A lone glutamate sits among the leucines, methionine and cysteine of a helical surface on the target, a YafQ family toxin of a type II toxin-antitoxin system from Prevotellaceae. Two strands, a lysine-rich helix and a histidine-bearing loop complete the site, and the binder is a nanobody. All structures and outcomes here are computed, and none has been confirmed by experiment.

Target sequence: MELKVTTQFKKDLKRYKHHVNLMNSLEIVLCRLQEEGEVAPEYLPHPLRGDYKDCMECHVMDDFLLIWFDKSEPVIKLLRLGSHAELFGKGKKK

Starting nanobody: DVQLVESGGGLVQPGGSLRLSCAASESISGFKSFAWYRQGPGEQRELVAVILPLDTTDYADSVKGRFTISRDNAKNMVYLLMSNLRPEDTAVYYCNRYFGGPWGQGTQVTVSS

The two are predicted to dock like this:
């Protein structure tokens, strides 16, 4: 798979660039996503609905989520990285 | 552990340009983060530039618009292109993993007329 980033994903990366554990886990997740088109089960991957139709999310660590669009094989577009509250607002999914 | 060796330093006049190279001992992936640091005389080592996953870059304010970090994963190289150099850029420059790893010897950059 080929991974591509959006402008928003780049902003999300820069926002969390100093978060060592998050960035280390993200390297592992992205490596497998490129190599196999999926993430390991411990990252709890699942499909999203509504505004994120055709997107997947996983839990990179704690309440930090990675969201990607995977309906453009062989390309995966990385959309968002952030906490659940930041990405969905309070009272939403998990 | 990835071993990193810096090279490309030298003496340059103010306003000049220089490209530093950082050779990795192992294959580097586009998902690892690398950084350039520098340490001037009597100063603490400071972050200069970082390259994050998928080539997202960020810079210290003192070098924005003048320095460019890049990588070539096929050649196992990380680069720092320095332009419009100033005397205050004089330092030993180090390449490292952004989140750890051993320090190399660095490469001296001296900006003087």
């Amino acid at each position: 798979m080929e991974l591509k980033v959006t402008t928003q994903f780049k902003k999300d990366l820069k926002r969390y660039k100093h978060h060592v554990n998050l960035m280390n886990s993200l390297e592992i997740v992205l490596c497998r996503l490129q190599e196999e088109g999926e993430v390991a089960p411990e990252y709890l991957p699942h499909p999203l609905r509504g505004d994120y139709k055709d997107c997947m999310e996983c839990h990179v660590m704690d309440d930090f989520l990675l969201i990607w669009f995977d309906k453009s094989e062989p390309v995966i577009k990385l959309l968002r990285l952030g906490s659940h509250a930041e990405l969905f607002g309070k009272g939403k999914k998990k | 552990d990835v071993q990193l060796v810096e090279s490309g330093g030298g003496l340059v006049q103010p306003g000049g340009s220089l490209r530093l190279s950082c050779a990795a001992s192992e294959s580097i992936s586009g998902f690892k983060s690398f950084a350039w640091y520098r340490q001037g005389p009597g100063e603490q080592r400071e972050l200069v530039a970082v390259i994050l996953p998928l080539d997202t870059t960020d810079y210290a304010d003192s070098v924005k618009g003048r320095f460019t970090i890049s990588r070539d994963n096929a050649k196992n190289m990380v680069y720092l292109l320095m332009s419009n150099l100033r005397p205050e850029d004089t330092a030993v420059y180090y390449c490292n993993r952004y989140f750890g790893g051993p320090w190399g010897q660095g490469t001296q950059v001296t900006v003087s007329s």

Numbering runs sequentially along each chain rather than by an antibody scheme. At the outset, the binder's CDR1 places F31 against that glutamate, the target's E27, and its neighbors. In CDR2, L52, P53, L54 and T56 supply packing, while D58 forms a salt bridge with the target's K17. In CDR3, R97 pairs with the target's E27, and Y98 and F99 lie along its K17 to M23 stretch. Every swap is made in the binder, and each variant is compared with the parent, the best design so far.

Taken on its own, F31->R is predicted to disfavor binding. Phenylalanine rests on the target's L3, E27, L30, C31 and Q34, whereas arginine keeps L30 and C31 and hydrogen-bonds to Q34. A long, charged side chain probably suits this largely nonpolar patch poorly.

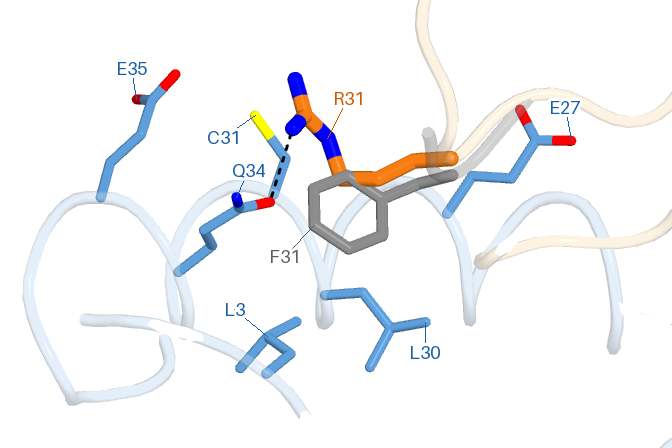
F31->R beside the target's L3, E27, L30, C31 and Q34, with the old side chain gray, the new one orange and target residues blue. These views use one predicted model apiece and draw its polar contacts as dashes; a bond that most other predictions lack is treated as absent in the text.

For G30->I, predicted affinity stays flat. Neither residue makes lasting contact with the target from this CDR1 position, so the added bulk seems to go unused.

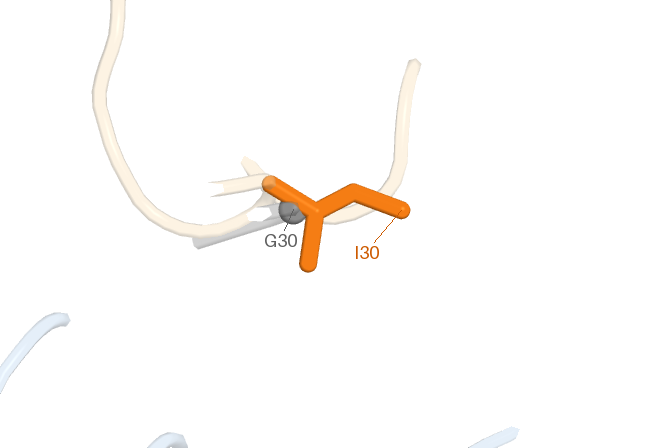
G30->I, with no target residue near enough to draw.

If we introduce T56->V, the prediction is tighter binding, and this variant becomes the parent. Both residues lie against the target's K10, L13 and K14. Replacing a hydroxyl with a methyl preserves the shape and plausibly better matches the leucine and the hydrocarbon stems of the lysines.

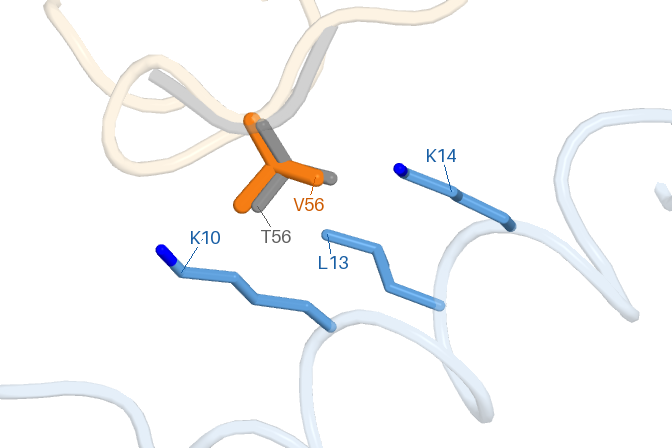
T56->V with the target's K10, L13 and K14.

In the modelled complex, the L54->G variant binds far less favorably than the parent. Leucine covers the target's strand residues L3 and V5, while glycine only grazes V5 and K10. The binder's L52 also loses the target's K14 and K17, suggesting that L54 helps seat the whole loop.

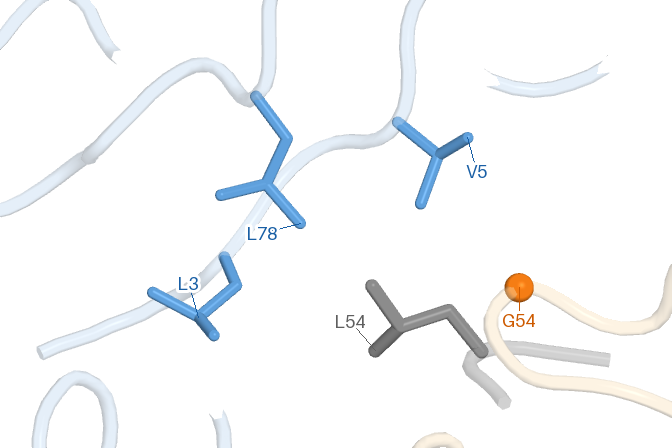
L54->G with the target's L3, V5 and L78.

Taken together, S33->G + F99->R are predicted to weaken binding. Position 33 hardly reaches the target in either form. F99 lies against the target's K17, H18, V20 and M23, but arginine merely brushes V20 and N24, and the binder's Y98 loses its hydrogen bond to H18. Lost packing is a plausible cause, although the swaps cannot be separated.

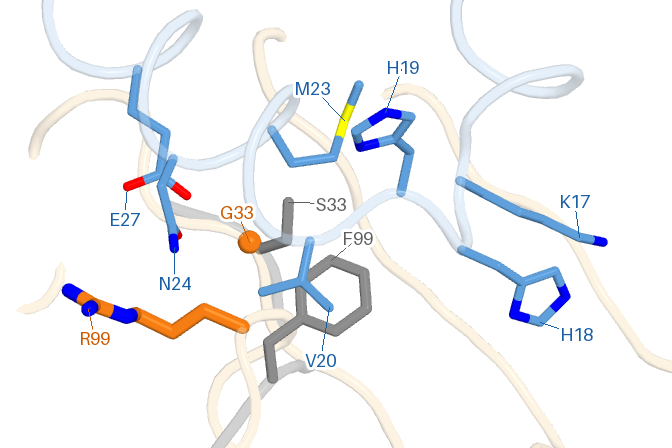
S33->G + F99->R with the target's K17, H18, V20, M23 and N24.

With F31->T, computed affinity is about level. Threonine retains only the target's L30 and C31, while the binder's P53 shifts from M23 to L30 and its S33 backbone bonds to E27. The aromatic ring appears dispensable.

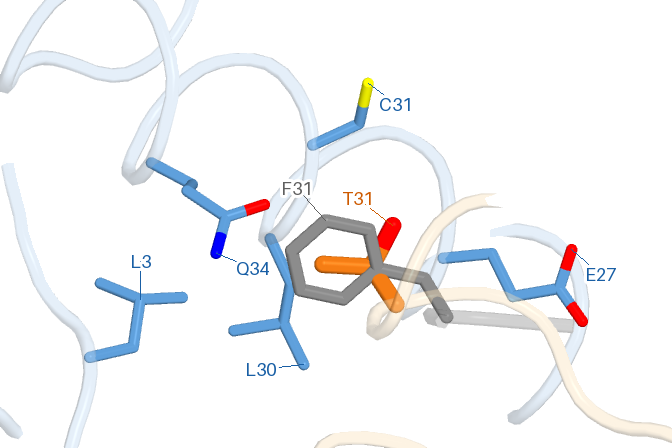
F31->T with the target's L3, E27, L30, C31 and Q34.

Introducing S33->E + Y98->K leaves predicted binding steady. Glutamate remains at the fringe of the interface. Lysine gives up tyrosine's packing on the target's K17 and its hydrogen bond to H18, settling on V20 instead. Either those contacts matter little or the changes offset each other.

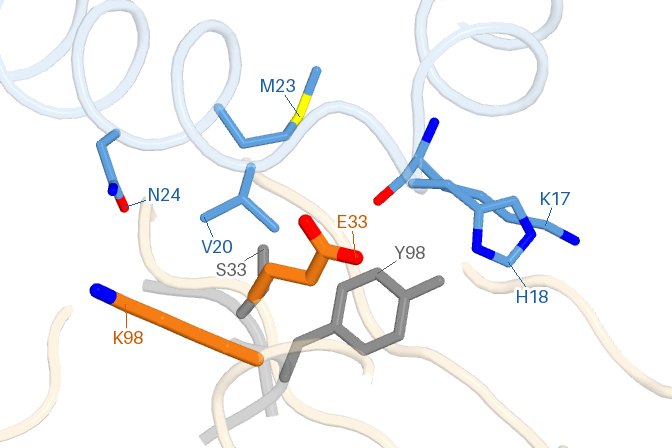
S33->E + Y98->K with the target's K17, H18, V20 and M23.

The V56->W variant is modelled as binding far less favorably than the parent. Valine fits against the target's K10, L13 and K14, but tryptophan yields no reliable bound arrangement. Its double ring is probably too large for the space beside this helix.

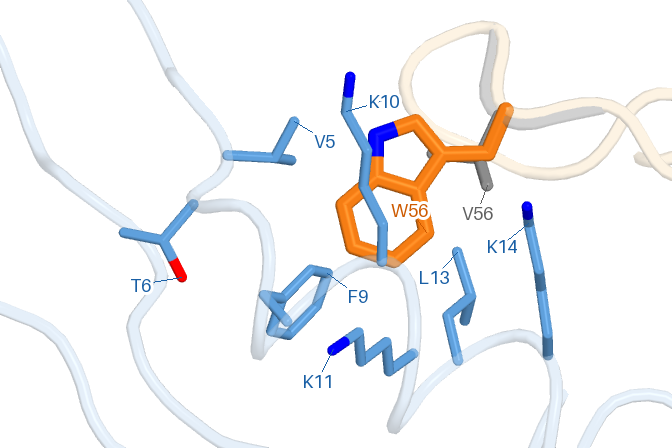
V56->W laid onto the parent's pose, with the target's V5, F9, K10, L13 and K14.

As a pair, V56->P + F99->H are expected to disfavor binding. Proline keeps the target's K10 and L13 but loses K14. Histidine preserves most of phenylalanine's packing and hydrogen-bonds to the backbone of the target's K17. Proline's rigidity or histidine's polarity could be responsible.

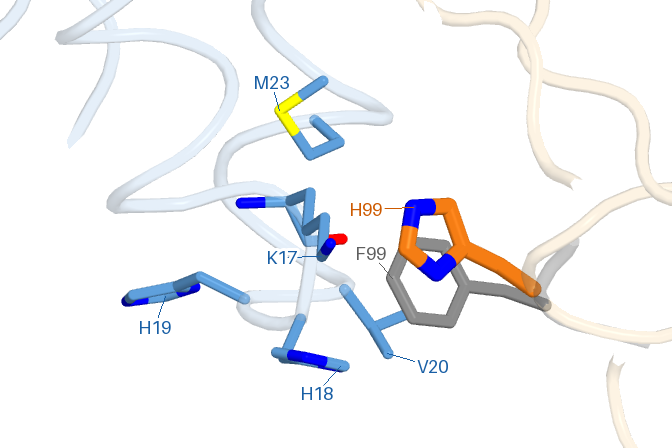
The F99->H swap of this pair, with the target's K17, H18, V20 and M23.

With L52->G, predicted affinity falls sharply. Leucine spans the target's L13, K14 and K17, and glycine holds none of them. The binder's L54 also loses the target's L3, so the two CDR2 leucines appear to support each other.

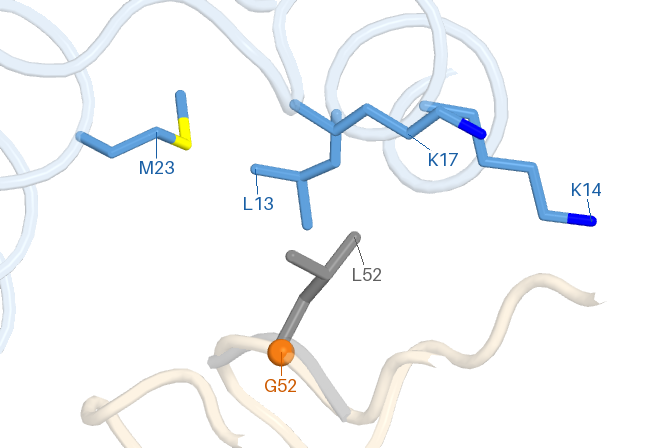
L52->G with the target's L13, K14, K17 and M23.

If we introduce F31->V + F99->Y, predicted binding holds steady. Valine, like threonine, keeps the target's L30 and C31, and the binder's P53 again reaches L30. Tyrosine stays on the target's V20 and M23 and bonds to the K17 backbone, so both swaps preserve some nonpolar contact.

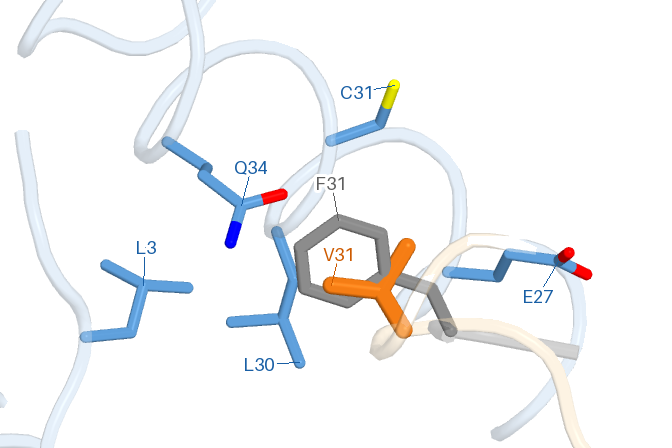
The F31->V swap of this pair, with the target's L3, E27, L30, C31 and Q34.

In the model, the K32->Q + Y98->P variant binds more favorably than the parent and replaces it. Glutamine adds a hydrogen bond to the target's E27, which lysine only leaned against. Proline loses the bond to the target's H18 and just skims K17 and V20. The new bond or a stiffer CDR3 may explain the gain, but neither swap is tested alone.

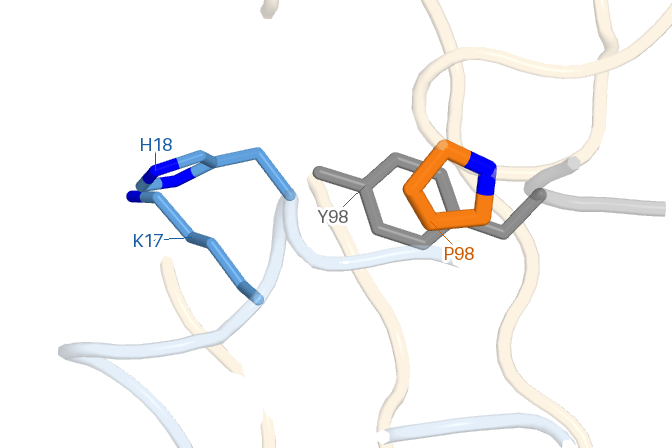
The Y98->P swap of this pair, with the target's K17 and H18.

Together, S33->I + P53->S are predicted to disfavor binding strongly. In the parent, P53 rests on the target's M23 and S33 lies at its edge, but the variant has no dependable pose. Isoleucine may crowd the interface, or serine may remove the rigidity and nonpolar surface that proline gives CDR2.

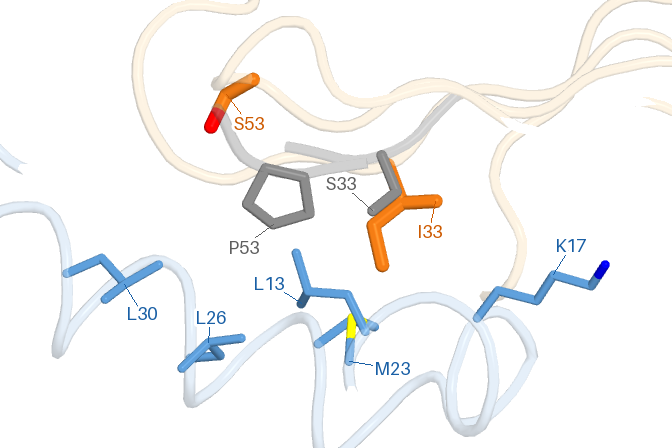
S33->I + P53->S laid onto the parent's pose, with the target's L13, K17, M23, L26 and L30.

For G30->I, now made in the newer parent, computed affinity is again flat. The position still has no persistent partner on the target.

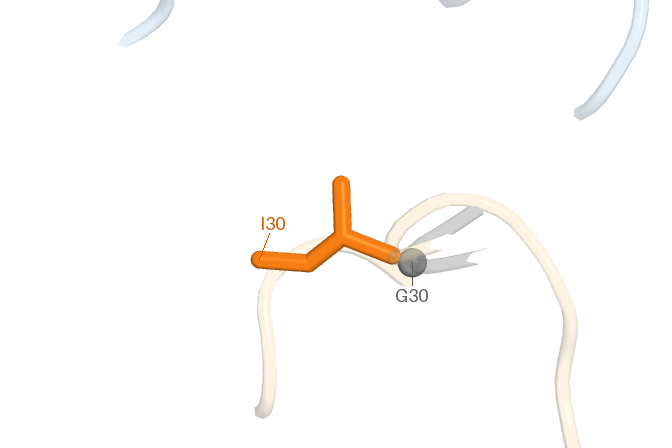
G30->I in the newer parent, with no target residue within drawing range.

Introducing T57->W + F99->G gives looser predicted binding. Tryptophan, like threonine, scarcely meets the target's K14. In this parent F99 rests only on the target's V20, and glycine all but abandons it. That loss may contribute, though a cost from tryptophan cannot be excluded.

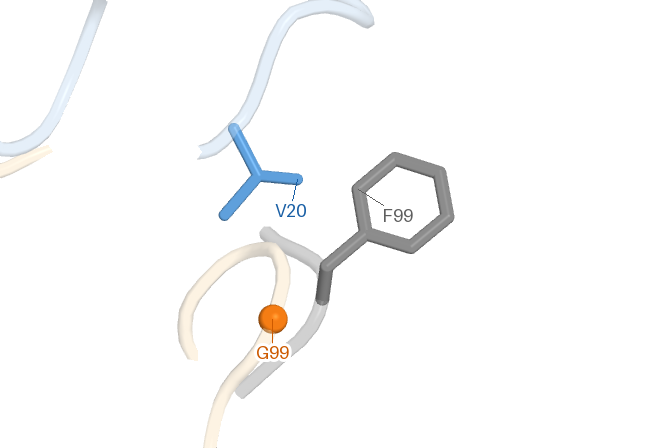
The F99->G swap of this pair beside the target's V20, with the parent laid onto the new pose.

The D58->E + F99->Q variant is computed to bind more favorably than the parent and takes its place. Glutamate preserves aspartate's contact with the target's K14 and its salt bridge to K17. Glutamine keeps the target's V20, adds M23 and hydrogen-bonds to N24 and E27, while the binder's P98 backbone bonds to H18. These new bonds are a plausible source of the gain, but the longer acid may share the credit.

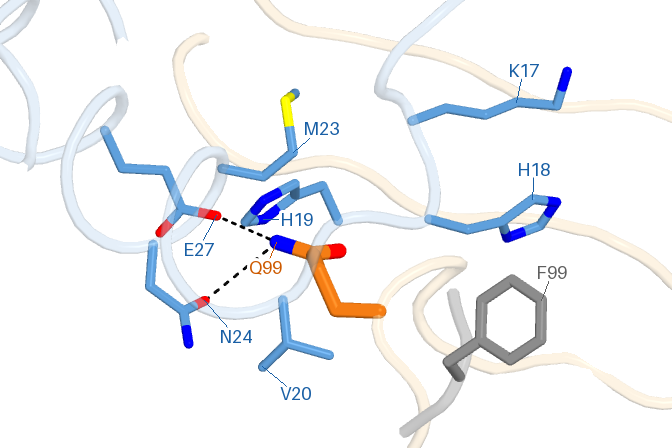
The F99->Q swap of this pair, with the target's H18, V20, M23, N24 and E27.

In combination, L52->F + L54->M are predicted to weaken binding greatly. Phenylalanine retains the target's L13, K14 and K17, and methionine adds L30 and L78 to L3 and V5. These contacts do not explain the decline. The binder's P53 does move from the target's L13 and M23 to L30, hinting that the new shapes displace the loop.

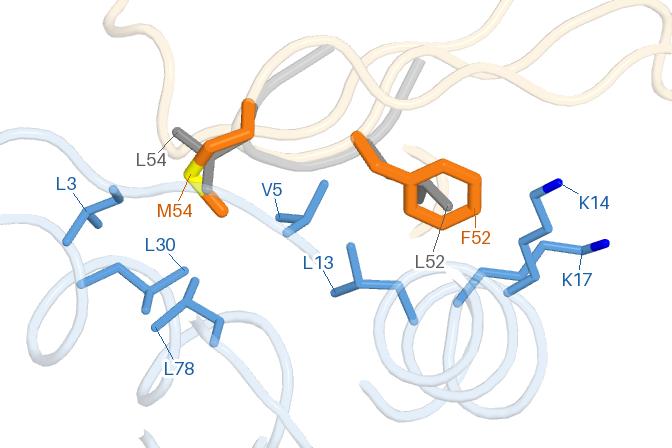
L52->F + L54->M with the target's L3, V5, L13, K14, K17, L30 and L78.

For F31->V alone, predicted affinity is essentially unchanged, and the parent stands. Valine gives up the target's E27 and Q34 but keeps L30 and C31, with the binder's P53 joining it on L30. Covering those two residues with an uncharged side chain seems sufficient.

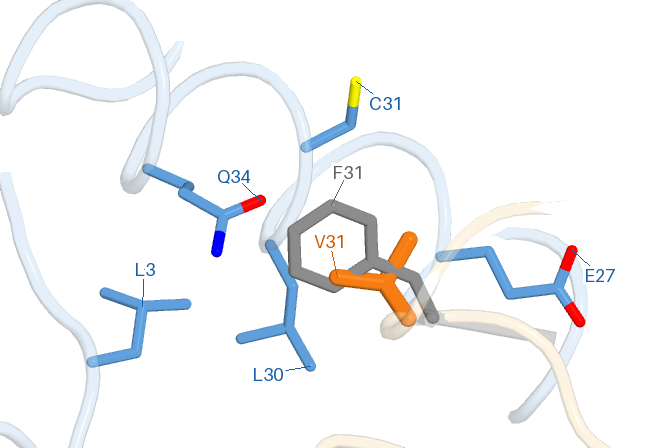
F31->V with the target's L3, E27, L30, C31 and Q34.

The best design overall carries K32->Q + T56->V + D58->E + Y98->P + F99->Q. It is predicted to bind far better than the starting nanobody, with a confidently modelled interface.

Final nanobody: DVQLVESGGGLVQPGGSLRLSCAASESISGFQSFAWYRQGPGEQRELVAVILPLDVTEYADSVKGRFTISRDNAKNMVYLLMSNLRPEDTAVYYCNRPQGGPWGQGTQVTVSS

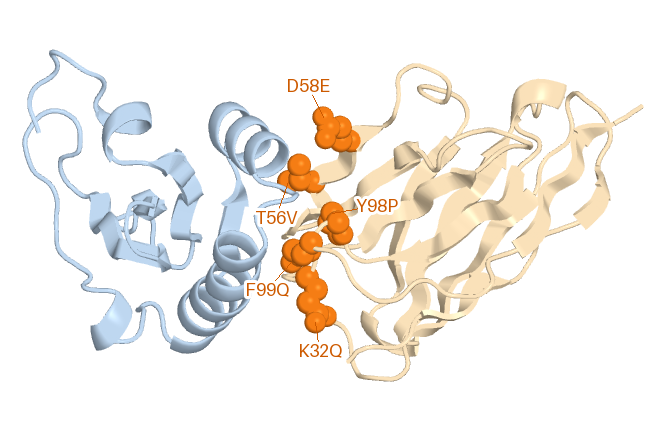
The final complex, with the target pale blue, the binder pale orange and side chains that differ from the start as orange spheres.

Against this target, the predictions favor a closely fitted, nonpolar CDR2. The binder's L52 covers the target's L13 and neighboring lysines, its P53 meets L13 and M23, and its L54 covers L3 and V5. Binder position 56 favors compact valine over threonine, while position 31 accepts phenylalanine, valine or threonine against the target's L30 and C31.

Around this core, the favored design offers polar partners. The binder's E58 pairs with the target's K17 and its R97 with E27, although neither salt bridge is tested by removal. Glutamine at binder position 99 bonds to the target's N24 and E27, and Q32 and P98 accompany it, each adopted as half of a pair.

The predictions argue against glycine at binder positions 52 or 54, tryptophan at 56 and arginine at 31. They also disfavor the pairs L52->F + L54->M and S33->I + P53->S, and less certainly arginine, histidine or glycine at 99, each seen only alongside another swap. Bulk at position 30, which lies clear of the target, brings no predicted benefit.